# Nanobody substitutions against a Tsi6 domain-containing protein

The target is a Tsi6 domain-containing protein from Gammaproteobacteria.

Target sequence: MNKQSYTAMDYIENALGVIQERKSIHPSFSLYNMAGKQVAYVRDILTGKNKDKSKLHTLNLGAMAAKEFETTDEELARHLSNVNYIASQMAQGLKVILPHEQDNEYLKRQKRYRN

Starting nanobody, numbered sequentially along the chain: EVQLVESGGGLVQPGGSLRLSCAASGFALSNYKYIGWVRRAPGKGEELVARIYTFRGSTSYADSVKGRFTISADISKNTAYLQMNSLRVEDTAVYYCAKLSPGGYGDDFTVDYWGQGTLVTVSS

Computed backbone of the complex, before any changes:
């Protein structure tokens, strides 16, 4: 299967798309605006448009996903959680492992044990 | 590598119709993408005339083309289309297929990738 075409930018763009869809229905809801700004900041860091990485440590995308959206908008919560996973690695200076790559690495390790 | 390849432009009389196609490669239209058509006429700026959010098929149009143009996507062919009806001389422009991103607060879109453009001439 070809989740290999998925990149960090795909996760970020997918989240922005869902946020934009929600904003078209509820344009004044402050949490959608806050989420959009934070995800766009992650995009700008990733592309190099913004060089100031200091705000990566202050994002609350994970908290929004878990505390605000997990029970009211599961689709948005999942997208925000994926971006948070990427952004938190960027904040720590790590080589980013993408959400779908966790499954691949796990499966590769399982096959080493066995047959 | 992302590529957008337009086709379907040409010469048409006022009141006529054309259908533009945009074949995308390097990304999947099924995957939460905004794609659209930007036009540029000589001596004028660029105008985003239509966009579609490919996940749900929702569309948006510039006031100048509402009711006359229809954007669509065929996910199985990874292709977007612009059906242009009731064409007017002022629709004469180079039309570019564009992969778009929301601006963050979602008020504006920016262009991530441009096609090569296809010329539409509306003239008697």
């Amino acid at each position: 299967m070809n989740k290999q075409s998925y990149t960090a930018m795909d996760y970020i763009e997918n989240a922005l798309g869902v946020i934009q869809e929600r904003k078209s229905i509820h344009p004044s809801f402050s949490l959608y605006n806050m989420a959009g700004k934070q995800v766009a900041y992650v995009r700008d860091i990733l592309t190099g448009k913004n060089k100031d990485k200091s705000k990566l440590h202050t994002l609350n995308l994970g908290a929004m996903a878990a505390k605000e959206f997990e029970t009211t908008d599961e689709e948005l919560a999942r997208h925000l959680s994926n971006v948070n996973y990427i952004a938190s690695q960027m904040a720590q200076g790590l080589k980013v492992i993408l959400p779908h790559e966790q499954d691949n690495e796990y499966l590769k390790r399982q096959k080493r044990y066995r047959n | 590598e992302v590529q957008l390849v337009e086709s379907g432009g040409g010469l048409v009389q006022p009141g006529g119709s054309l259908r533009l196609s945009c074949a995308a490669s390097g990304f999947a239209l099924s995957n939460y993408k905004y794609i659209g058509w930007v036009r540029r006429a000589p001596g004028k700026g660029e105008e985003l005339v239509a966009r579609i959010y490919t996940f749900r098929g929702s569309t948006s149009y510039a006031d100048s083309v509402k009711g006359r143009f229809t954007i669509s996507a065929d996910i199985s062919k990874n292709t977007a289309y612009l059906q242009m009806n009731s064409l007017r001389v002022e629709d004469t422009a180079v039309y570019y297929c564009a992969k778009l991103s929301p601006g963050g607060y979602g008020d504006d879109f920016t262009v991530d990738y441009w096609g090569q453009g296809t010329l539409v001439t509306v003239s008697s």

Every structure and binding outcome here is a computed prediction, and none has been tested by experiment.

1. The starting nanobody is the first reference, and its position on the target is uncertain. What follows from combining Tyr32→Arg in its CDR1 loop, Tyr53→Phe in CDR2, and Tyr105→Ile and Phe109→Leu in CDR3?

Prediction: The mutant is expected to be a weaker binder. It cannot be placed reliably either, so no contacts explain the decline, and the reference stays.

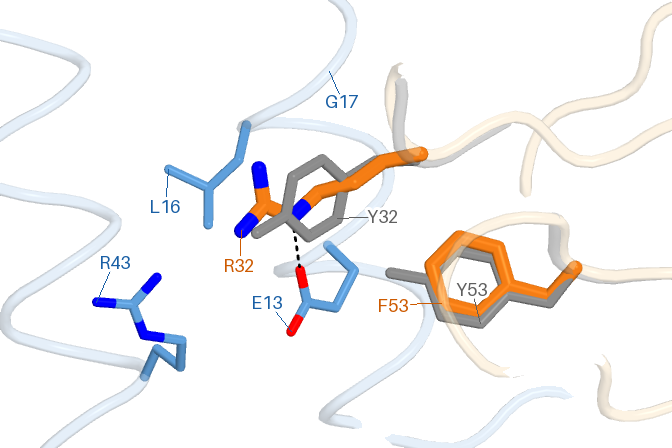
Tyr32→Arg and Tyr53→Phe, old binder overlaid on the new pose, with old side chains gray, new ones orange, and target Glu13, Leu16, Gly17 and Arg43 blue. The close-ups each come from a single predicted structure, whose polar contacts are dashed; a bond that most other predictions lack is treated as absent in the text.

2. With no contacts yet established, how does the nanobody fare with Asn31→Glu, Lys33→Met and Tyr34→Asn in CDR1, plus Phe109→Leu?

Prediction: These substitutions are expected to hurt and are dropped. The binding geometry remains unresolved, and none of the four can be blamed individually.

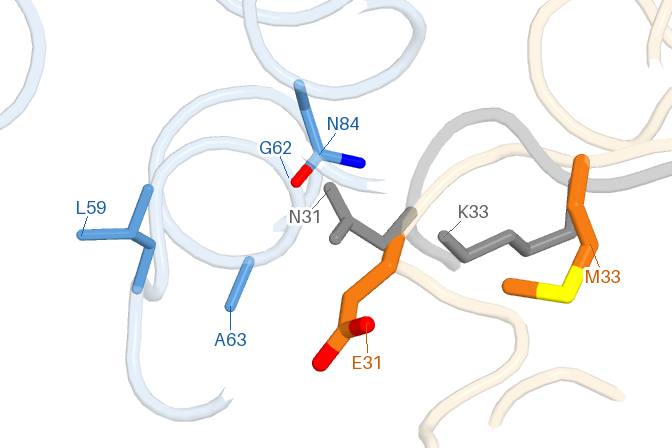
Asn31→Glu and Lys33→Met, old binder overlaid on the new pose, with target Leu59, Gly62, Ala63 and Asn84.

3. Binder Phe55, in CDR2, has no established partner. What does enlarging its ring through Phe55→Trp do?

Prediction: Predicted binding is weaker, so Phe55 stays. Without a dependable complex, the cause is unclear.

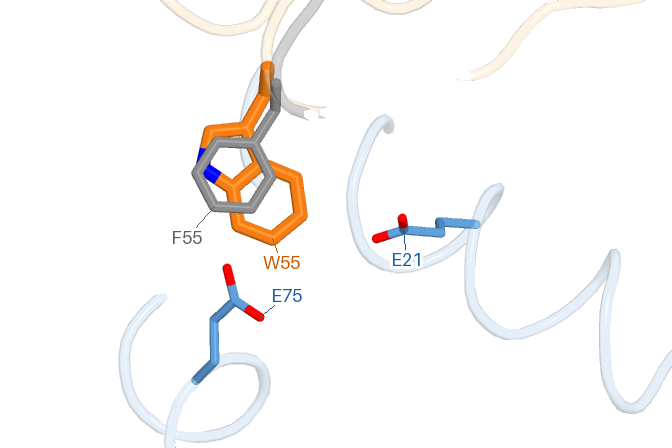
Phe55→Trp with target Glu21 and Glu75.

4. Still working from the starting nanobody, what is the effect of Tyr34→Trp in CDR1 together with Tyr53→Phe, Arg56→Ser and Ser58→Thr in CDR2?

Prediction: This mutant is expected to be a much stronger binder and becomes the reference. It now takes a defined position on the target's helices. Trp34 lies against target Gly17, Gln20 and Glu21 and hydrogen-bonds to the Gly17 backbone, while Phe53 covers target Gly17, Val18 and Glu21. Ser56 and Thr58 both hydrogen-bond to that glutamate. Having no side chain, Gly17 probably leaves a hollow that broad rings can fill, and hydroxyls suit the neighboring carboxylate. This mutant alone cannot divide the credit.

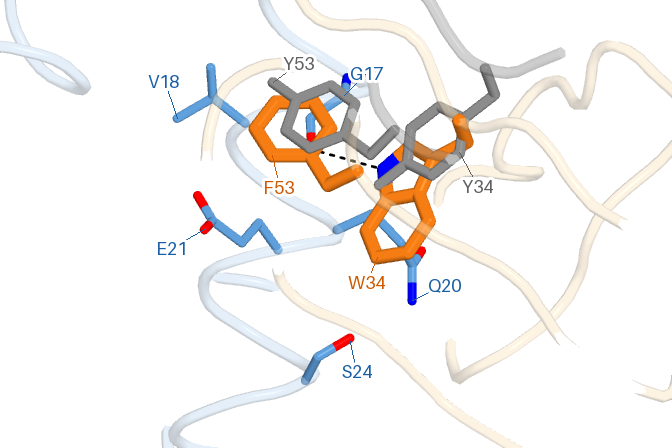
Tyr53→Phe and Tyr34→Trp with target Gly17, Val18, Gln20, Glu21 and Ser24.

5. Binder Trp34 spans target Gly17, Gln20 and Glu21 and bonds to the Gly17 backbone. What happens on reverting it alone, Trp34→Tyr?

Prediction: The reversion is predicted to be deleterious. Tyrosine hydrogen-bonds to target Gly17 and Glu21 but no longer rests against Glu21, and binder Ser101 loses its bond to target Arg43. Trp34 therefore contributes to the earlier gain, plausibly through its larger surface, and is kept.

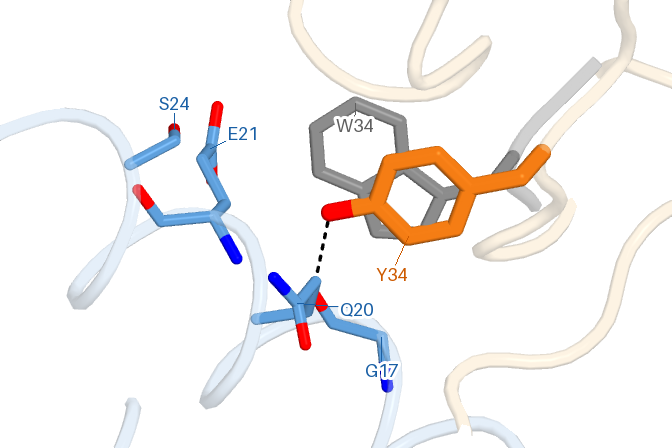
Trp34→Tyr with target Gly17, Gln20, Glu21 and Ser24.

6. Histidine, like tryptophan, has a ring nitrogen that can donate a hydrogen bond. How does Trp34→His fare opposite target Gly17?

Prediction: Predicted binding is far weaker, and the nanobody's placement becomes uncertain. A donor on a small ring apparently cannot replace the full indole.

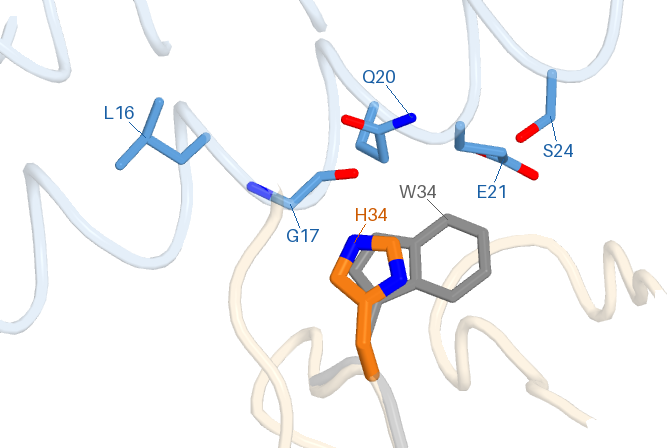
Trp34→His overlaid on the reference pose, with target Leu16, Gly17, Gln20, Glu21 and Ser24.

7. What if Trp34→Met replaces the ring over target Gly17, Gln20 and Glu21 with a flexible hydrophobic chain?

Prediction: The substitution is expected to hurt greatly. No reliable complex emerges, suggesting that hydrophobicity is insufficient without a broad face and a hydrogen-bond donor.

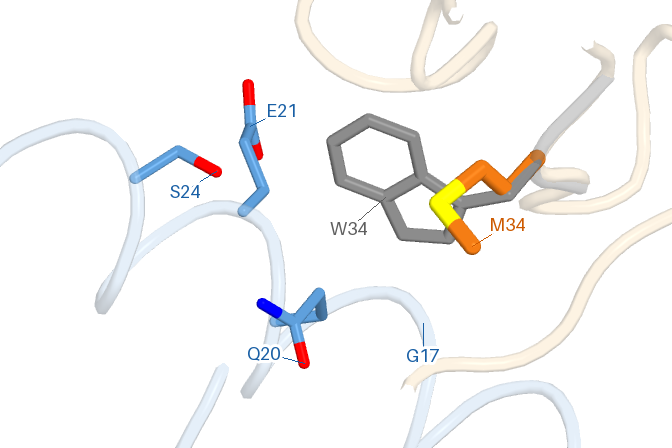
Trp34→Met overlaid on the reference pose, with target Gly17, Gln20, Glu21 and Ser24.

8. Trp34→Asn offers the same target patch a small polar amide. What is the result?

Prediction: A much weaker binder is expected, with no settled position on the target. Among the replacements for Trp34, tyrosine costs least, which points to a need for a large aromatic surface. The reference keeps tryptophan.

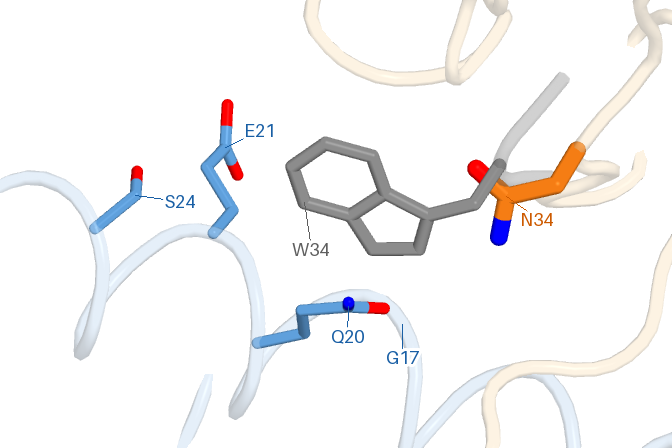
Trp34→Asn with target Gly17, Gln20, Glu21 and Ser24.

9. Binder Ser56 hydrogen-bonds to target Glu21. What does restoring the original positive residue, Ser56→Arg, do?

Prediction: It is expected to hurt, so serine stays. Arginine forms salt bridges with target Glu21 and Glu75, but it also approaches the positive target Arg22, and binder Tyr32 loses its hydrogen bond to Glu75. Repulsion and the disturbance caused by a long side chain may outweigh the new bridges.

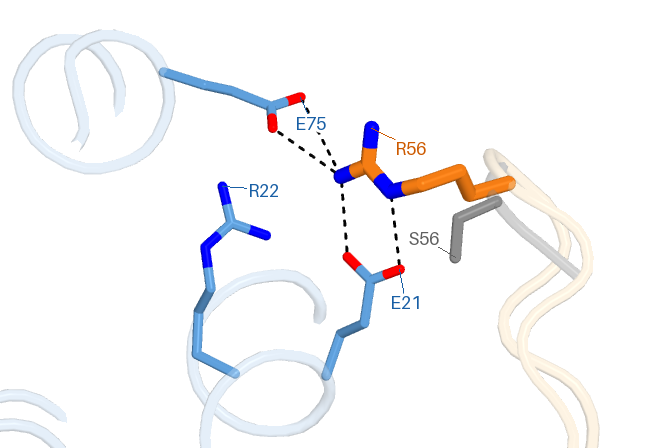
Ser56→Arg with target Glu21, Arg22 and Glu75.

10. Binder Asn31 grazes target Met1, while Tyr32 sits against target Asn14, Val18 and His79 and bonds to Glu75. In CDR3, Ser101 bonds to target Arg43, and Tyr105 leans on target Asn33 and Lys37. How do Asn31→Asp, Tyr32→Ile, Ser101→Arg and Tyr105→Phe fare together?

Prediction: The set is predicted to be strongly deleterious and is discarded. The complex is no longer well defined. Losing the Tyr32 contacts or placing arginine near target Arg43 could be responsible, but neither effect is isolated.

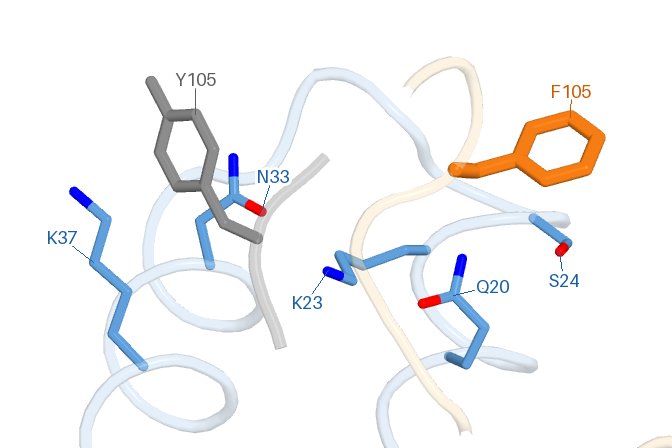
Tyr105→Phe overlaid on the reference pose, with target Gln20, Lys23, Ser24, Asn33 and Lys37.

11. Gly106 in CDR3 makes backbone hydrogen bonds to target Lys23 and Asn33. What comes of Gly106→Asp?

Prediction: The substitution is predicted to be roughly neutral, leaving the reference unchanged. The bond to Lys23 persists and the one to Asn33 disappears. A negative charge near the lysine may offset that loss.

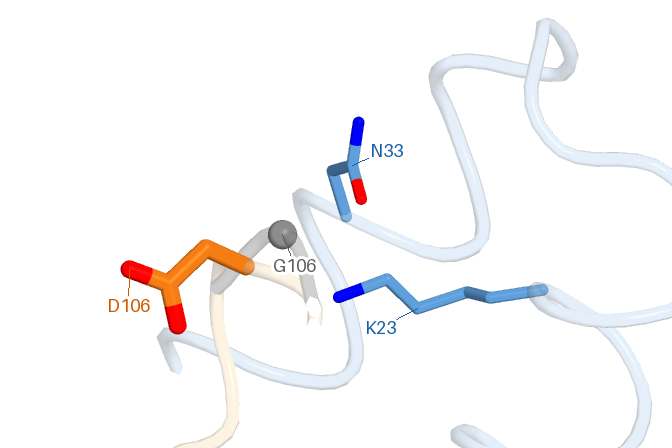
Gly106→Asp with target Lys23 and Asn33.

12. Asn31 in CDR1 has only glancing contact with target Met1. What happens when Asn31→Gly removes its side chain?

Prediction: Predicted binding is stronger, and this mutant becomes the reference. Gly31 has no consistent target partner, so contacts do not explain the gain. Extra backbone freedom beside binder Tyr32 is one possibility.

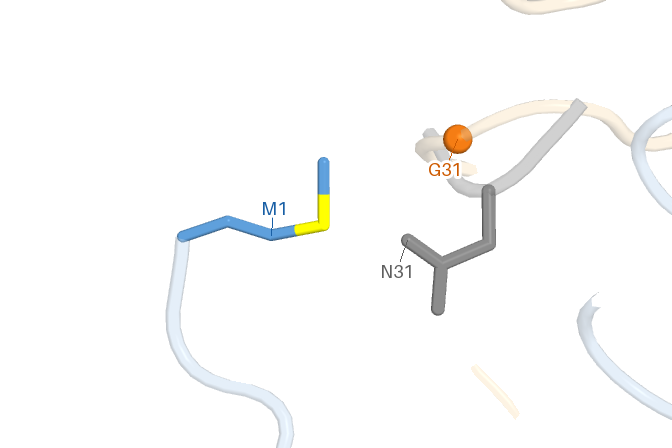
Asn31→Gly with target Met1.

13. How does the new reference respond when Ser56→Asp replaces the serine that bonds to target Glu21?

Prediction: The mutant is expected to be a far weaker binder and cannot be placed with confidence. Aspartate probably repels Glu21, and its carboxylate cannot donate a hydrogen bond as serine's hydroxyl can. Ser56 is retained.

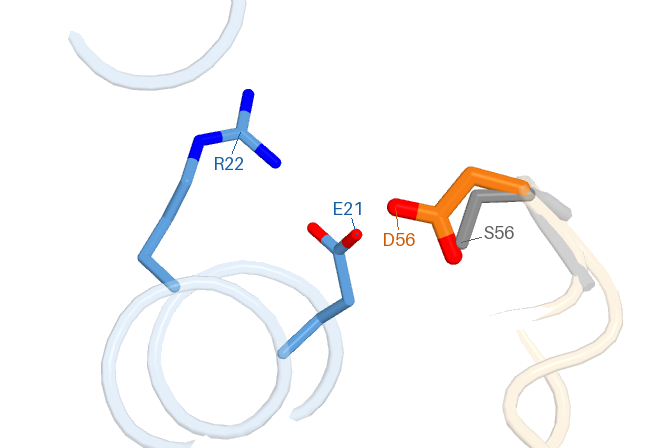
Ser56→Asp overlaid on the reference pose, with target Glu21 and Arg22.

14. Binder Tyr32 touches target Asn14, Val18, Glu75 and His79. In CDR3, the Gly104 backbone bonds to that of target Lys37, the Gly106 backbone now bonds to target Gln20 and Lys23, and Phe109 rests on target Gln20. What follows from Tyr32→Glu, Gly104→Met, Gly106→Ala and Phe109→Tyr?

Prediction: Together they are expected to hurt badly, and none is kept. The binding geometry becomes uncertain. Glutamate at 32 would trade a ring for a like charge near target Glu75, and replacing the glycines might strain the loop, but these effects cannot be separated.

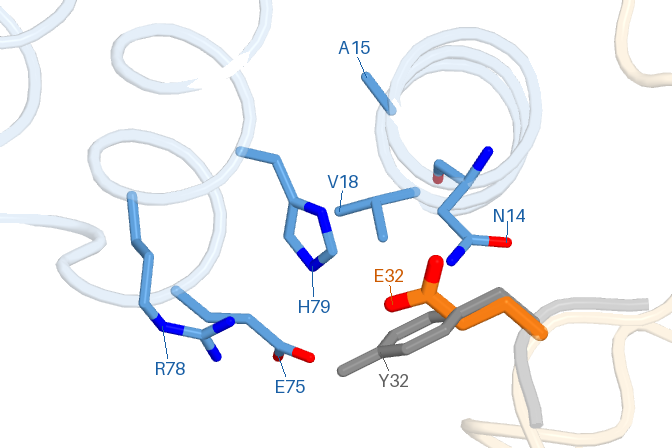
Tyr32→Glu overlaid on the reference pose, with target Asn14, Ala15, Val18, Glu75, Arg78 and His79.

15. Binder Tyr32 bonds to the acidic target Glu75 while lying against Asn14, Val18 and His79. What does Tyr32→Arg do by itself?

Prediction: Predicted binding is much weaker, with no dependable placement, so Tyr32 stays. Although arginine could in principle pair with Glu75, the site seems to favor a ring that fills the space while presenting a hydroxyl. This also fits the combined mutants carrying isoleucine or glutamate here.

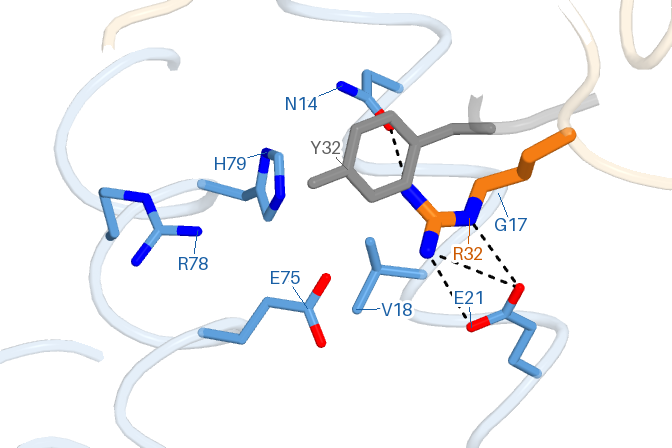
Tyr32→Arg with target residues including Asn14, Val18, Glu75, Arg78 and His79.

16. The reference now carries Gly31, and its Gly106 backbone bonds to target Gln20 and Lys23. What does Gly106→Asp do in this background?

Prediction: Here it is expected to help, and the mutant becomes the reference. Asp106 keeps only the backbone bond to Lys23. Elsewhere, binder Asp107 gains a salt bridge to target Lys23, Tyr105 a hydrogen bond to target Asp44, and Tyr32 one to target His79, while Ser101 loses its bond to target Arg43. The benefit looks indirect, perhaps through a resettled CDR3. Given the neutral result in mutant 11, it may depend on Gly31 or partly reflect variation between predictions.

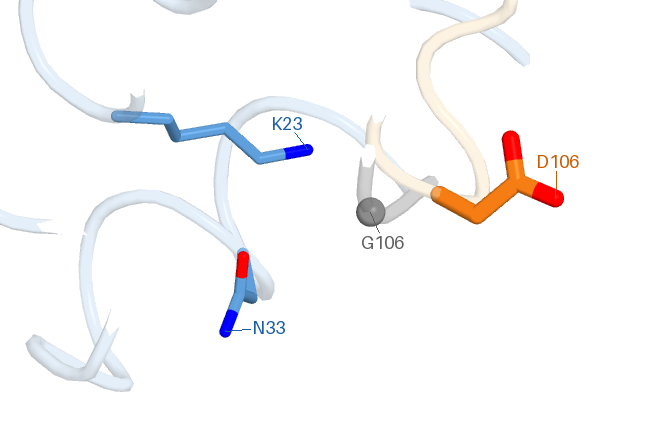
Gly106→Asp with target Lys23 and Asn33.

17. Binder Lys33 lies between Tyr32 and Trp34 and makes no lasting contact with the target. What is the effect of Lys33→Pro?

Prediction: It is predicted to be highly deleterious, and lysine stays. Proline has no steady partner either, but the nanobody shifts on the target and Tyr32 loses its bond to target His79. Proline restricts the backbone and removes an amide hydrogen, which may misalign the aromatic residues on either side.

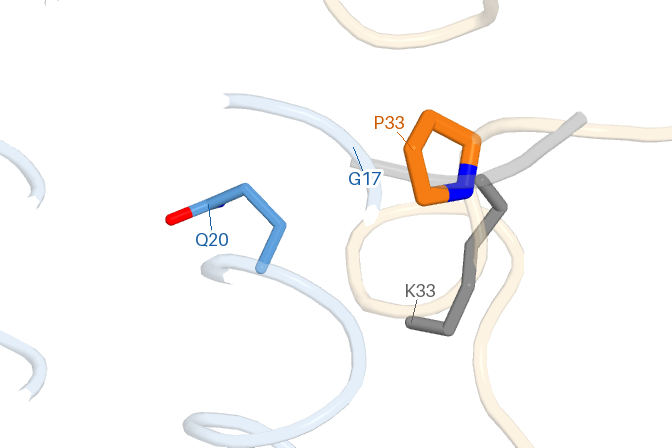
Lys33→Pro, old binder overlaid on the new pose, with target Gly17 and Gln20.

18. Binder Ser56 reaches target Glu21 with a short side chain. What if Ser56→Tyr carries the hydroxyl on a ring instead?

Prediction: A weaker binder is expected, and the reference stands. Tyrosine lies against target Glu21 and Glu75 and bonds to Glu75, but the hydrogen bond to Glu21 is gone and binder Phe55 loses contact with Glu75. As with arginine, a large residue here seems to gain contacts at a neighbor's expense.

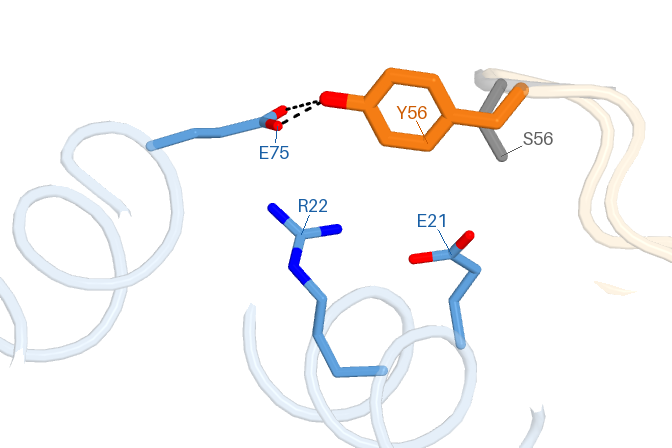
Ser56→Tyr with target Glu21, Arg22 and Glu75.

The best design overall is mutant 16, predicted to bind far more strongly than the starting nanobody. It carries Asn31→Gly, Tyr34→Trp, Tyr53→Phe, Arg56→Ser, Ser58→Thr and Gly106→Asp.

Final sequence: EVQLVESGGGLVQPGGSLRLSCAASGFALSGYKWIGWVRRAPGKGEELVARIFTFSGTTSYADSVKGRFTISADISKNTAYLQMNSLRVEDTAVYYCAKLSPGGYDDDFTVDYWGQGTLVTVSS

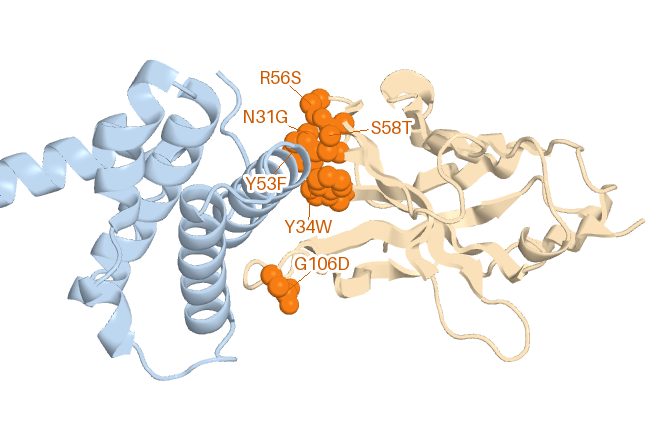
The final complex, target pale blue and binder pale orange, with side chains that differ from the start as orange spheres.

Against this target, the predictions favor aromatic cover of the helical surface around Gly17, with hydroxyls meeting the nearby glutamates. On the binder, that means tryptophan at 34, tyrosine at 32 reaching target Glu75 and His79, and a small, neutral hydrogen-bond donor at 56 facing target Glu21. Binder Phe53 and Thr58 complete this patch, although their separate contributions are untested, and Phe55 rests against target Glu75.

CDR3 supplies the rest of the modelled interface. The backbone of binder Pro102, Gly103 and Gly104 bonds to target Arg43 and Lys37, Tyr105 reaches target Asp44, Asp106 and Asp107 engage target Lys23, and Phe109 meets target Gln20. Glycine at binder position 31 is favored, as is aspartate at 106 alongside it, possibly for their effects on loop shape.

The predictions disfavor smaller side chains at binder position 34, loss of the tyrosine at 32, acidic or bulky residues at 56, and proline at 33. They also caution against judging a substitution by its own new contacts without checking what its neighbors lose.